User: The target is the probable transcription termination protein NusA from a Thermoproteota archaeon.

Target sequence: MKKGINFSNIELEFLSIFELTTSVKAKDCIIDDNFNRVIFLVEPKYVGLAIGKKGENIQLLKKIIKKDAEIIPYYEEPVELIKSCFSPFEIRDAKIITSPKGNKVALVYVDPEIKAKVIGYRGKNVVRARMVLNRYFDISNVIVV

Starting binder: SEEELKELLKRFIEVLIEEYGMTDEQIKEIVKAMKELDKEMLIEWLKQFLEFQEEVERRRRRR

A model of the two together, with the target as the first chain:
Amino acid sequence: MKKGINFSNIELEFLSIFELTTSVKAKDCIIDDNFNRVIFLVEPKYVGLAIGKKGENIQLLKKIIKKDAEIIPYYEEPVELIKSCFSPFEIRDAKIITSPKGNKVALVYVDPEIKAKVIGYRGKNVVRARMVLNRYFDISNVIVV
Amino acid sequence: SEEELKELLKRFIEVLIEEYGMTDEQIKEIVKAMKELDKEMLIEWLKQFLEFQEEVERRRRRR
Repeated sequence: MKKGINFSNIELEFLSIFELTTSVKAKDCIIDDNFNRVIFLVEPKYVGLAIGKKGENIQLLKKIIKKDAEIIPYYEEPVELIKSCFSPFEIRDAKIITSPKGNKVALVYVDPEIKAKVIGYRGKNVVRARMVLNRYFDISNVIVV
Repeated sequence: SEEELKELLKRFIEVLIEEYGMTDEQIKEIVKAMKELDKEMLIEWLKQFLEFQEEVERRRRRR
């Protein structure tokens, strides 16, 4: 996913509603029908503004789009984006393994005590990370270790 | 089920070898870490991993 991204009509609609409700221009959105959510990628310094004081902006957004809405702080460096996908959980380490064929998988190291929370209910946090990382870095999968 | 978990783990390990070229040591580390999850959560995690892997591979074949 790169410069000159062409957004579908539905993506443009979600991006427009995001900007109207939060006063922040999202860099991108990913629609996840399986978890009935839209994932917005936002410049880190604007994440708090986008959520709003006491979450009022994101609550309004959710009501309008009739889906859950999640915000990922965007980073151009791959390992930082990996860690960002699991914020606010503490990630012990993150690595990208590239096979001789060029296939990439992200390894995300977490303490056993928080591993279930990092993965999330029905794996929703890991699924989010897979979608984001595949879109931006052609990372084929994510393994929580 | 126990049988379902064994089959999913077998398929998972096959992907680690075939697609990512992982060594036995790497695979042992990963599998050990995954077994820290309870069985039901591990089964769901493995299904989602394999489903995403298949989707990515399907897209590559179309390139």

Model: All structures and binding changes here come from computer predictions of each variant's interface, not from measurements.

User: The first candidate is E29G+E44Q. Binder Glu29 grazes target Tyr109, and Glu44 rests against target Arg122. Predict the consequence for target engagement.

Model: Probably much weaker engagement, with no reliable placement of the binder. Glycine may destabilize the second helix, and glutamine removes a negative charge beside Arg122, but their effects cannot be separated.

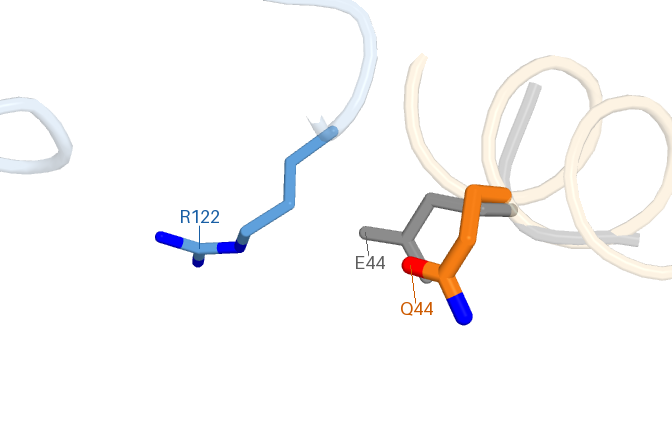
E44Q is overlaid on the earlier pose near Arg122, with the old side chain gray, the new one orange and target residues blue. Dashes in these pictures mark polar contacts in a single prediction; only those that persist from model to model count as bonds in the text.

User: Binder Phe12 packs against target Ile143, and Glu18 makes a backbone hydrogen bond with target Lys101. Gain, loss or no change from F12R+E18K?

Model: A large predicted loss, leaving the pose uncertain. Arginine brings charge to a hydrophobic contact, and the new lysine may repel Lys101.

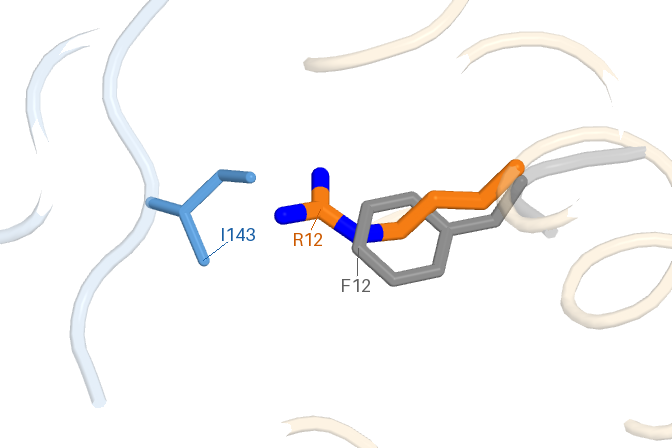
F12R is overlaid on the earlier pose beside target Ile143.

User: Binder Gln26 brushes target Ile97. Phe49 lies against target Arg130, Asn141 and Ile143, with a backbone hydrogen bond to Asn141. True or false: Q26F+F49M strengthens predicted binding.

Model: False; predicted binding gets much weaker, and no dependable complex emerges. Flexible methionine may fill the site less well than a flat ring, or the bulkier residue at 26 may interfere.

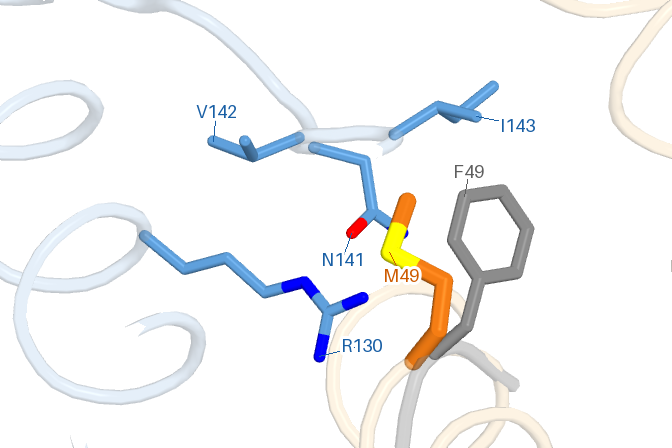
F49M is superimposed on the earlier pose with target Arg130, Asn141, Val142 and Ile143.

User: Binder Glu36 touches target Pro112 and forms a salt bridge with Lys115. Met41 contacts target Ala116 and Ile119, while Phe52 meets target Arg130, Asn134, Ser140 and Asn141. What should E36D+M41F+F52E do to engagement?

Model: Probably weaken it greatly; the binder has no trustworthy position. Glutamate gives up the ring's broad packing, although the shorter acid at 36 or a crowded ring at 41 could also be responsible.

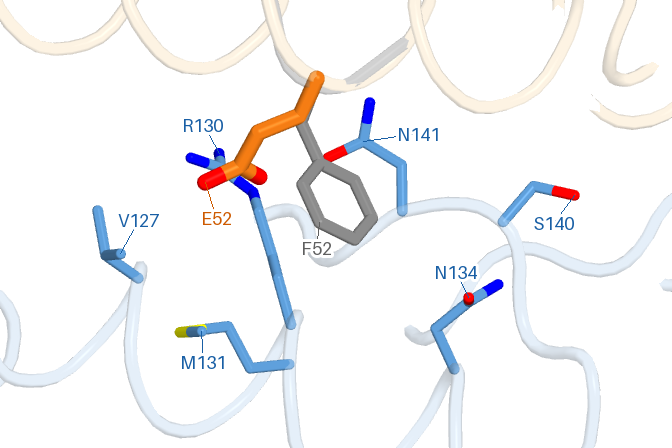
F52E is overlaid on the earlier pose among target Val127, Arg130, Met131, Asn134, Ser140 and Asn141.

User: Binder Glu29 skims target Tyr109, Phe49 sits by target Asn141 and Ile143, and Arg60 hydrogen-bonds to target Asn103 and Ser140. Gain, loss or no change from E29K+F49M+R60E?

Model: A large predicted loss, with the docking unresolved. F49M appears in a second loss, which makes it a suspect, but two charge reversals accompany it.

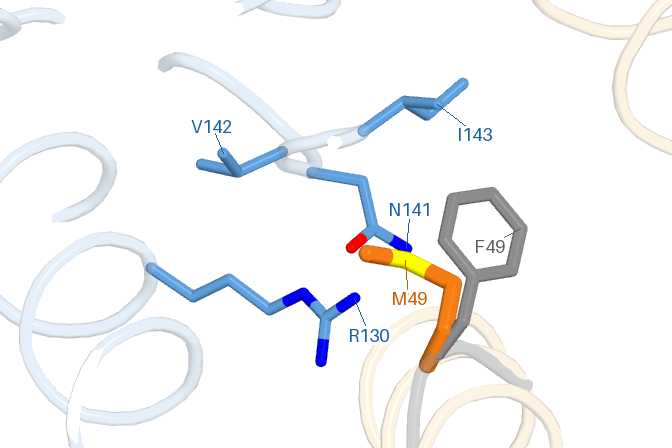
F49M is laid over the earlier pose near target Arg130, Asn141, Val142 and Ile143.

User: Binder Tyr20 covers target Asn103, Lys104, Val105 and Ser140, and Phe49 contacts target Arg130, Asn141 and Ile143. True or false: Y20L+F49D improves predicted binding.

Model: False; it falls sharply, and the model finds no convincing arrangement. Both aromatic rings go, and burying aspartate against Ile143 would probably be costly.

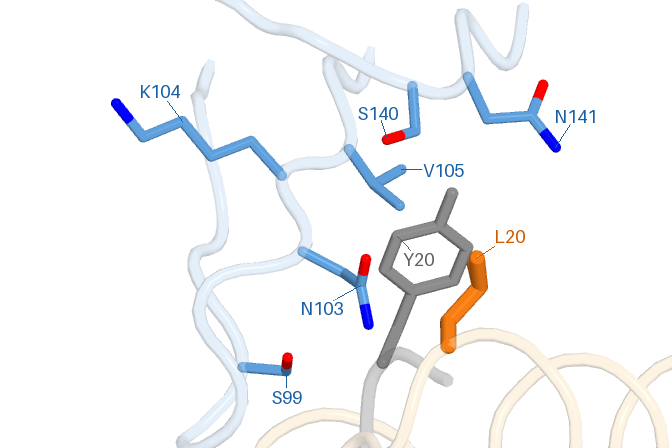
Y20L is shown with target Ser99, Asn103, Lys104, Val105, Ser140 and Asn141.

User: Binder Gln26 lightly touches target Ile97, and Arg59 hydrogen-bonds to target Asn134. Predict the consequence of Q26L+R59Y.

Model: Probably much weaker engagement, without a credible pose. Tyrosine may not reproduce arginine's flexible reach to Asn134. This is also the second loss with a hydrophobic residue at 26, so either replacement could matter.

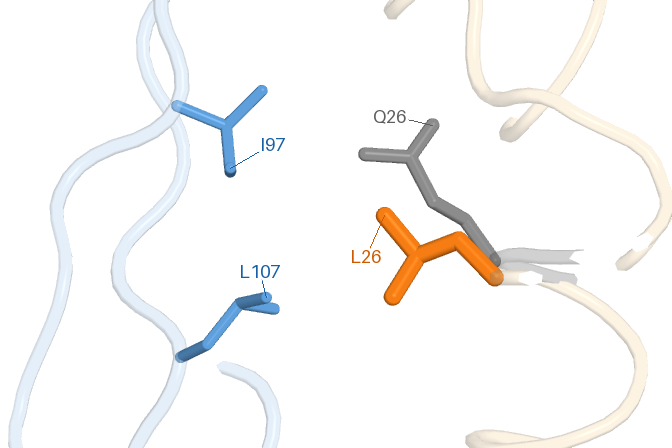
Q26L is shown beside target Ile97 and Leu107.

User: Binder Ala33 touches target Val145 and makes a backbone hydrogen bond with Lys115. Gln48 hydrogen-bonds to the backbone of target Arg122. Gain, loss or no change from A33S+Q48S?

Model: A predicted gain, so this becomes the working design. Ser33 hydrogen-bonds to Lys115 and still touches Val145, while Ser48 bonds to target Arg130. Binder Ile30 gains packing against target Ile143, though Glu44 leaves Arg122 and Phe52 leaves target Asn141. Small hydroxyl side chains plausibly suit these basic neighbors, accepting hydrogen bonds without crowding. Neither serine can be credited alone.

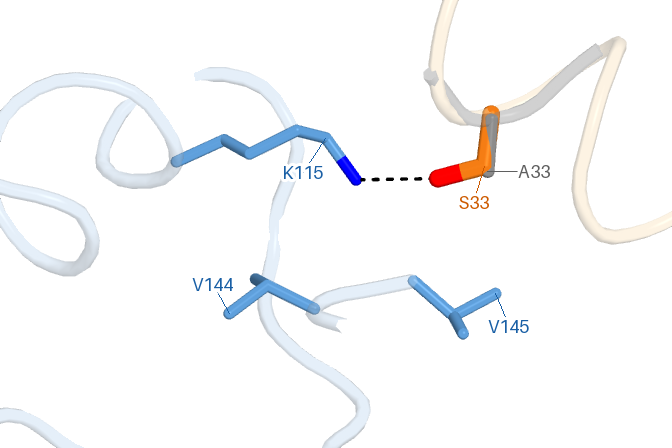
A33S is shown with target Lys115, Val144 and Val145.

User: Binder Glu19 makes backbone hydrogen bonds with target Ser99 and Asn103, another bond to Asn103 and a salt bridge with Lys101. Trp45 packs against target Ile119 and Ile143, and Arg60 bonds to Asn103. True or false: E19D+W45S+R60K strengthens predicted binding.

Model: True, predicted binding improves, and all three join the working design. Asp19 keeps only the backbone bonds, Ser45 just grazes Ile119, and Lys60 retains the Asn103 bond. Binder Ile30 shifts from Ile143 to target Leu107, Leu37 gains target Ala116, and Phe49 loses target Arg130. These contacts do not readily explain a gain; perhaps removing tryptophan's bulk lets the helices settle better.

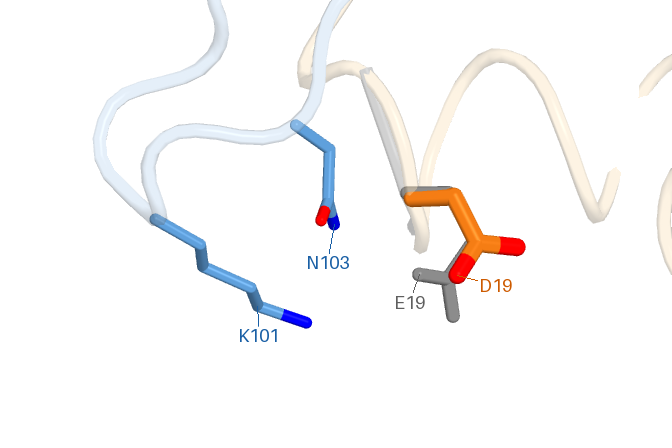
E19D is shown near target Lys101 and Asn103.

User: Binder Leu37, in a loop, contacts target Lys115, Ala116 and Ile119. Phe49 packs against target Asn141 and Ile143 and keeps its backbone bond. How should L37I+F49Q affect engagement?

Model: Probably a large weakening, with the binder's placement in doubt. Polar glutamine is a poor partner for Ile143, and isoleucine's branching near the backbone may distort the loop's fit.

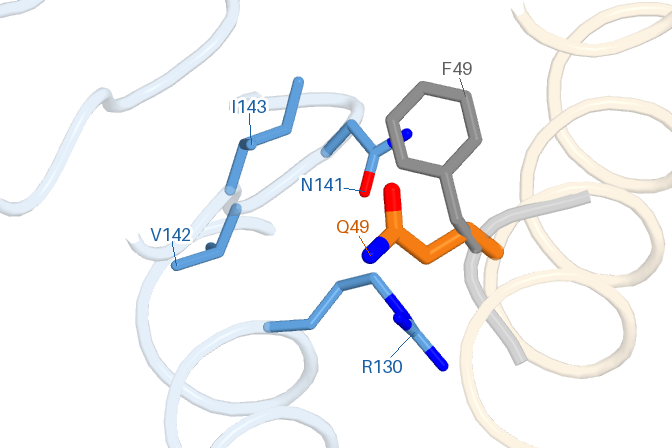
F49Q is shown with target Arg130, Asn141, Val142 and Ile143.

User: Binder Gln53 hydrogen-bonds to target Asn141, while Glu57 has no lasting target contact. Gain, loss or no change from Q53N+E57M?

Model: Essentially no predicted change, so neither is kept. Asn53 preserves the bond, Met57 reaches target Asn103, and binder Lys60 adds a bond to target Ser140. Binder Glu36 loses its packing against target Lys115. The small shifts may offset each other.

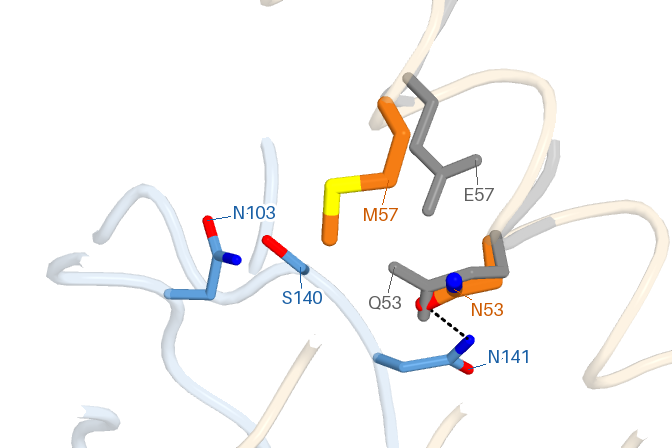
Q53N and E57M are shown with target Asn103, Ser140 and Asn141.

User: Binder Met22, in a loop, brushes target Ile97, Val105 and Leu107. Gln53 bonds to target Asn141, and Glu55 makes no persistent contact. True or false: M22L+Q53N+E55K strengthens predicted binding.

Model: False; predicted binding is essentially unchanged, and the working design stands. Leu22 packs against Ile97, Asn53 only grazes Asn141, and Lys55 stays free. Binder Glu29 bonds to target Tyr109 and Ile30 regains target Ile143, but Glu36 and Leu37 lose packing against target Lys115 and Ala116, respectively. The hydrogen bond at 53 seems dispensable here.

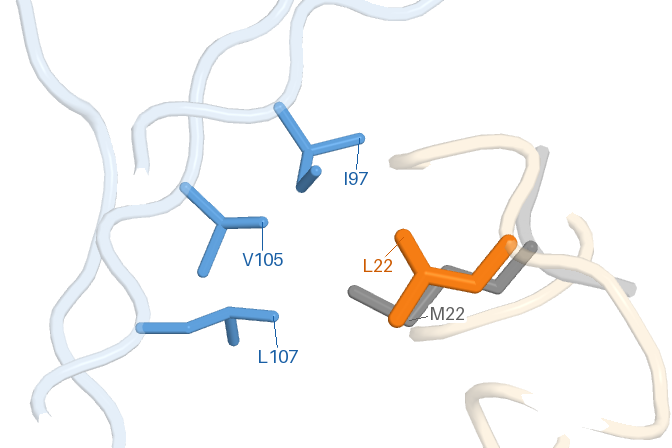
M22L is shown beside target Ile97, Val105 and Leu107.

User: Binder Glu18 makes a backbone bond with target Lys101, as Asp19 does with target Ser99 and Asn103. Glu36 touches target Pro112 and Lys115, forming a salt bridge with the latter. Predict the consequence of E18D+D19M+E36S.

Model: Probably no change in engagement, and nothing carries forward. Asp18 loses steady contact, Met19 keeps both backbone bonds, and Ser36 hydrogen-bonds to Lys115. Binder Leu37 leaves target Ala116. Position 19 likely tolerates such different side chains because it works through backbone bonds.

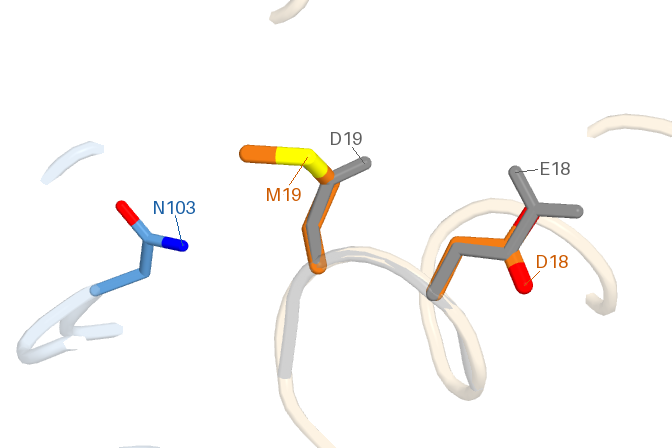
D19M and E18D are shown near target Asn103.

User: Binder Met22 skims target Ile97, Val105 and Leu107, Glu36 pairs with target Lys115, and Gln53 bonds to target Asn141. Gain, loss or no change from M22L+E36Q+Q53N?

Model: No appreciable predicted change, so these are set aside. Leu22 settles against Ile97, and Asn53 hardly reaches Asn141. Gln36 packs against target Pro112 and Lys115, trading the salt bridge for a hydrogen bond. Binder Ile30 gains target Ile143 while Leu37 loses target Ala116, possibly an even exchange.

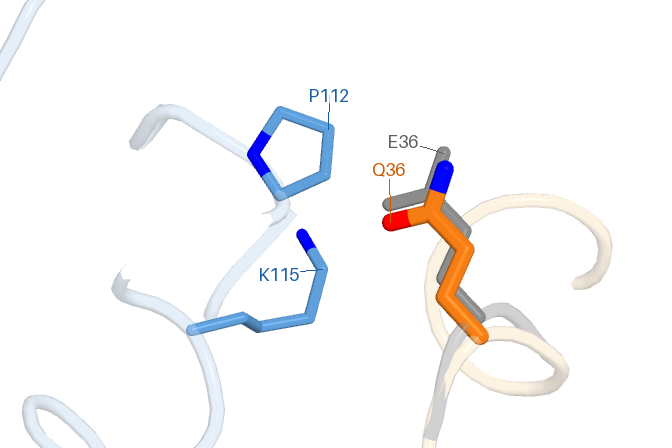
E36Q is shown with target Pro112 and Lys115.

User: Binder Lys10 has no stable target contact, and Glu36 forms its salt bridge with target Lys115. True or false: K10E+E36Q improves predicted binding.

Model: False; it stays about level, and the working design remains. Glu10 makes no steady contact either, while Gln36 keeps the packing and hydrogen-bonds to Lys115. A neutral polar partner apparently serves this lysine about as well as an acid.

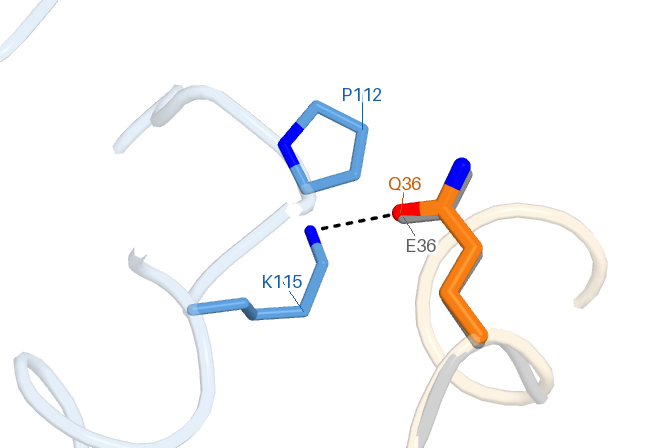
E36Q is shown beside target Pro112 and Lys115.

User: Binder Ser48 hydrogen-bonds to target Arg130, and Phe49 lies against target Asn141 and Ile143. What do you expect from S48K+F49Y?

Model: Probably much weaker engagement. Lys48 trades the Arg130 bond for packing against target Val127. Tyr49 keeps the Asn141 backbone bond, packs against target Val142 and Ile143, and bonds to the backbone of Val144. Binder Ser33 gains a bond to target Val145's backbone, but Tyr20 loses target Ser140, and Phe52 slides from target Met131 and Asn134 to Val126 and Val127. The added hydroxyl, or a positive charge near Arg130, may displace the third helix despite the new bonds.

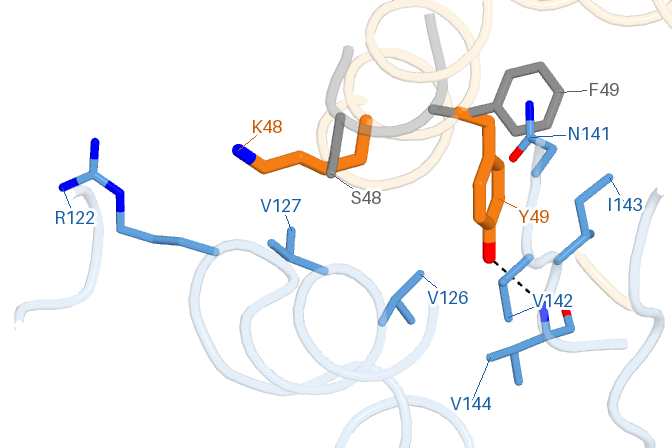
F49Y and S48K are shown with target Arg122, Val126, Val127 and Asn141 through Val144.

User: Binder Met34 brushes target Ile143, while Phe52 contacts target Arg130, Met131, Asn134 and Ser140. Gain, loss or no change from M34I+F52I?

Model: A large predicted loss. Ile34 only grazes target Ile143 and Val144, and Ile52 packs against just Arg130 and Asn141. Binder Met22 gains target Ile97, but Tyr20 leaves Ser140, and the Ser48 and Arg59 hydrogen bonds disappear. Isoleucine probably cannot span the ring's site, although M34I may contribute.

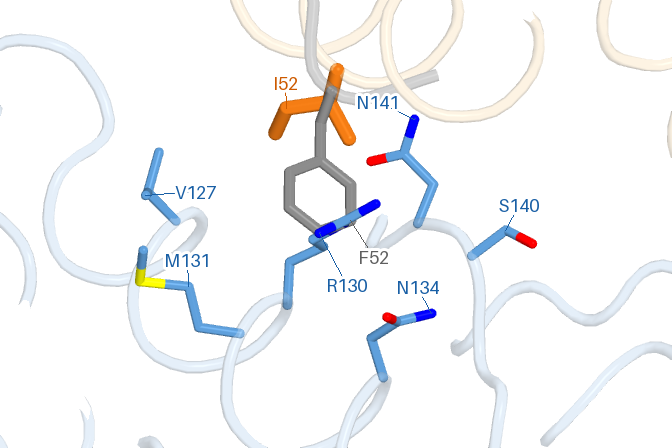
F52I is shown among target Val127, Arg130, Met131, Asn134, Ser140 and Asn141.

User: Which design comes out best, and what does this target want?

Model: The best carries E19D+A33S+W45S+Q48S+R60K, with a confidently modelled interface and better predicted binding than the start.

Final binder: SEEELKELLKRFIEVLIEDYGMTDEQIKEIVKSMKELDKEMLIESLKSFLEFQEEVERRKRRR

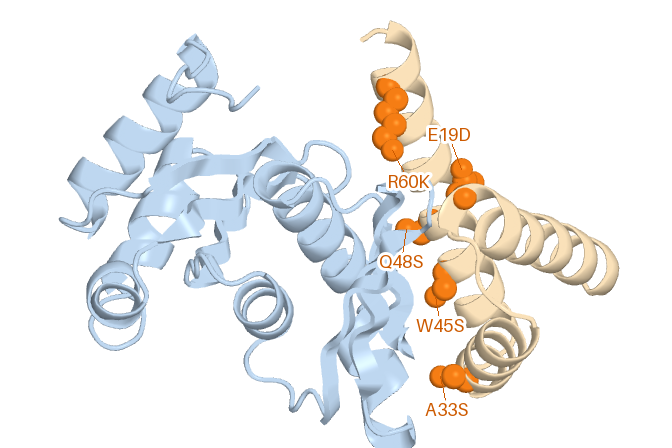
The final complex shows the target in pale blue, the binder in pale orange and the changed side chains as orange spheres.

The predictions favor keeping the binder's aromatic contacts: Phe12 and Phe49 against target Ile143, Tyr20 across target Asn103 to Val105 and Ser140, and Phe52 between target Arg130, Met131, Asn134 and Ser140. Binder Leu37 and Met41 provide hydrophobic cover for target Ala116 and Ile119. Every candidate altering any of these fares much worse, though always with other replacements present.

Around them, the predictions favor small serines at binder 33 and 48, facing target Lys115 and Arg130, and long basic residues at 59 and 60, reaching target Asn134 and Asn103. Position 45 can be small, 36 accepts glutamate, glutamine or serine, and 19 relies mainly on backbone bonds. They argue against putting charge into the aromatic sites, shrinking those rings, or assuming that an extra contact means stronger predicted binding.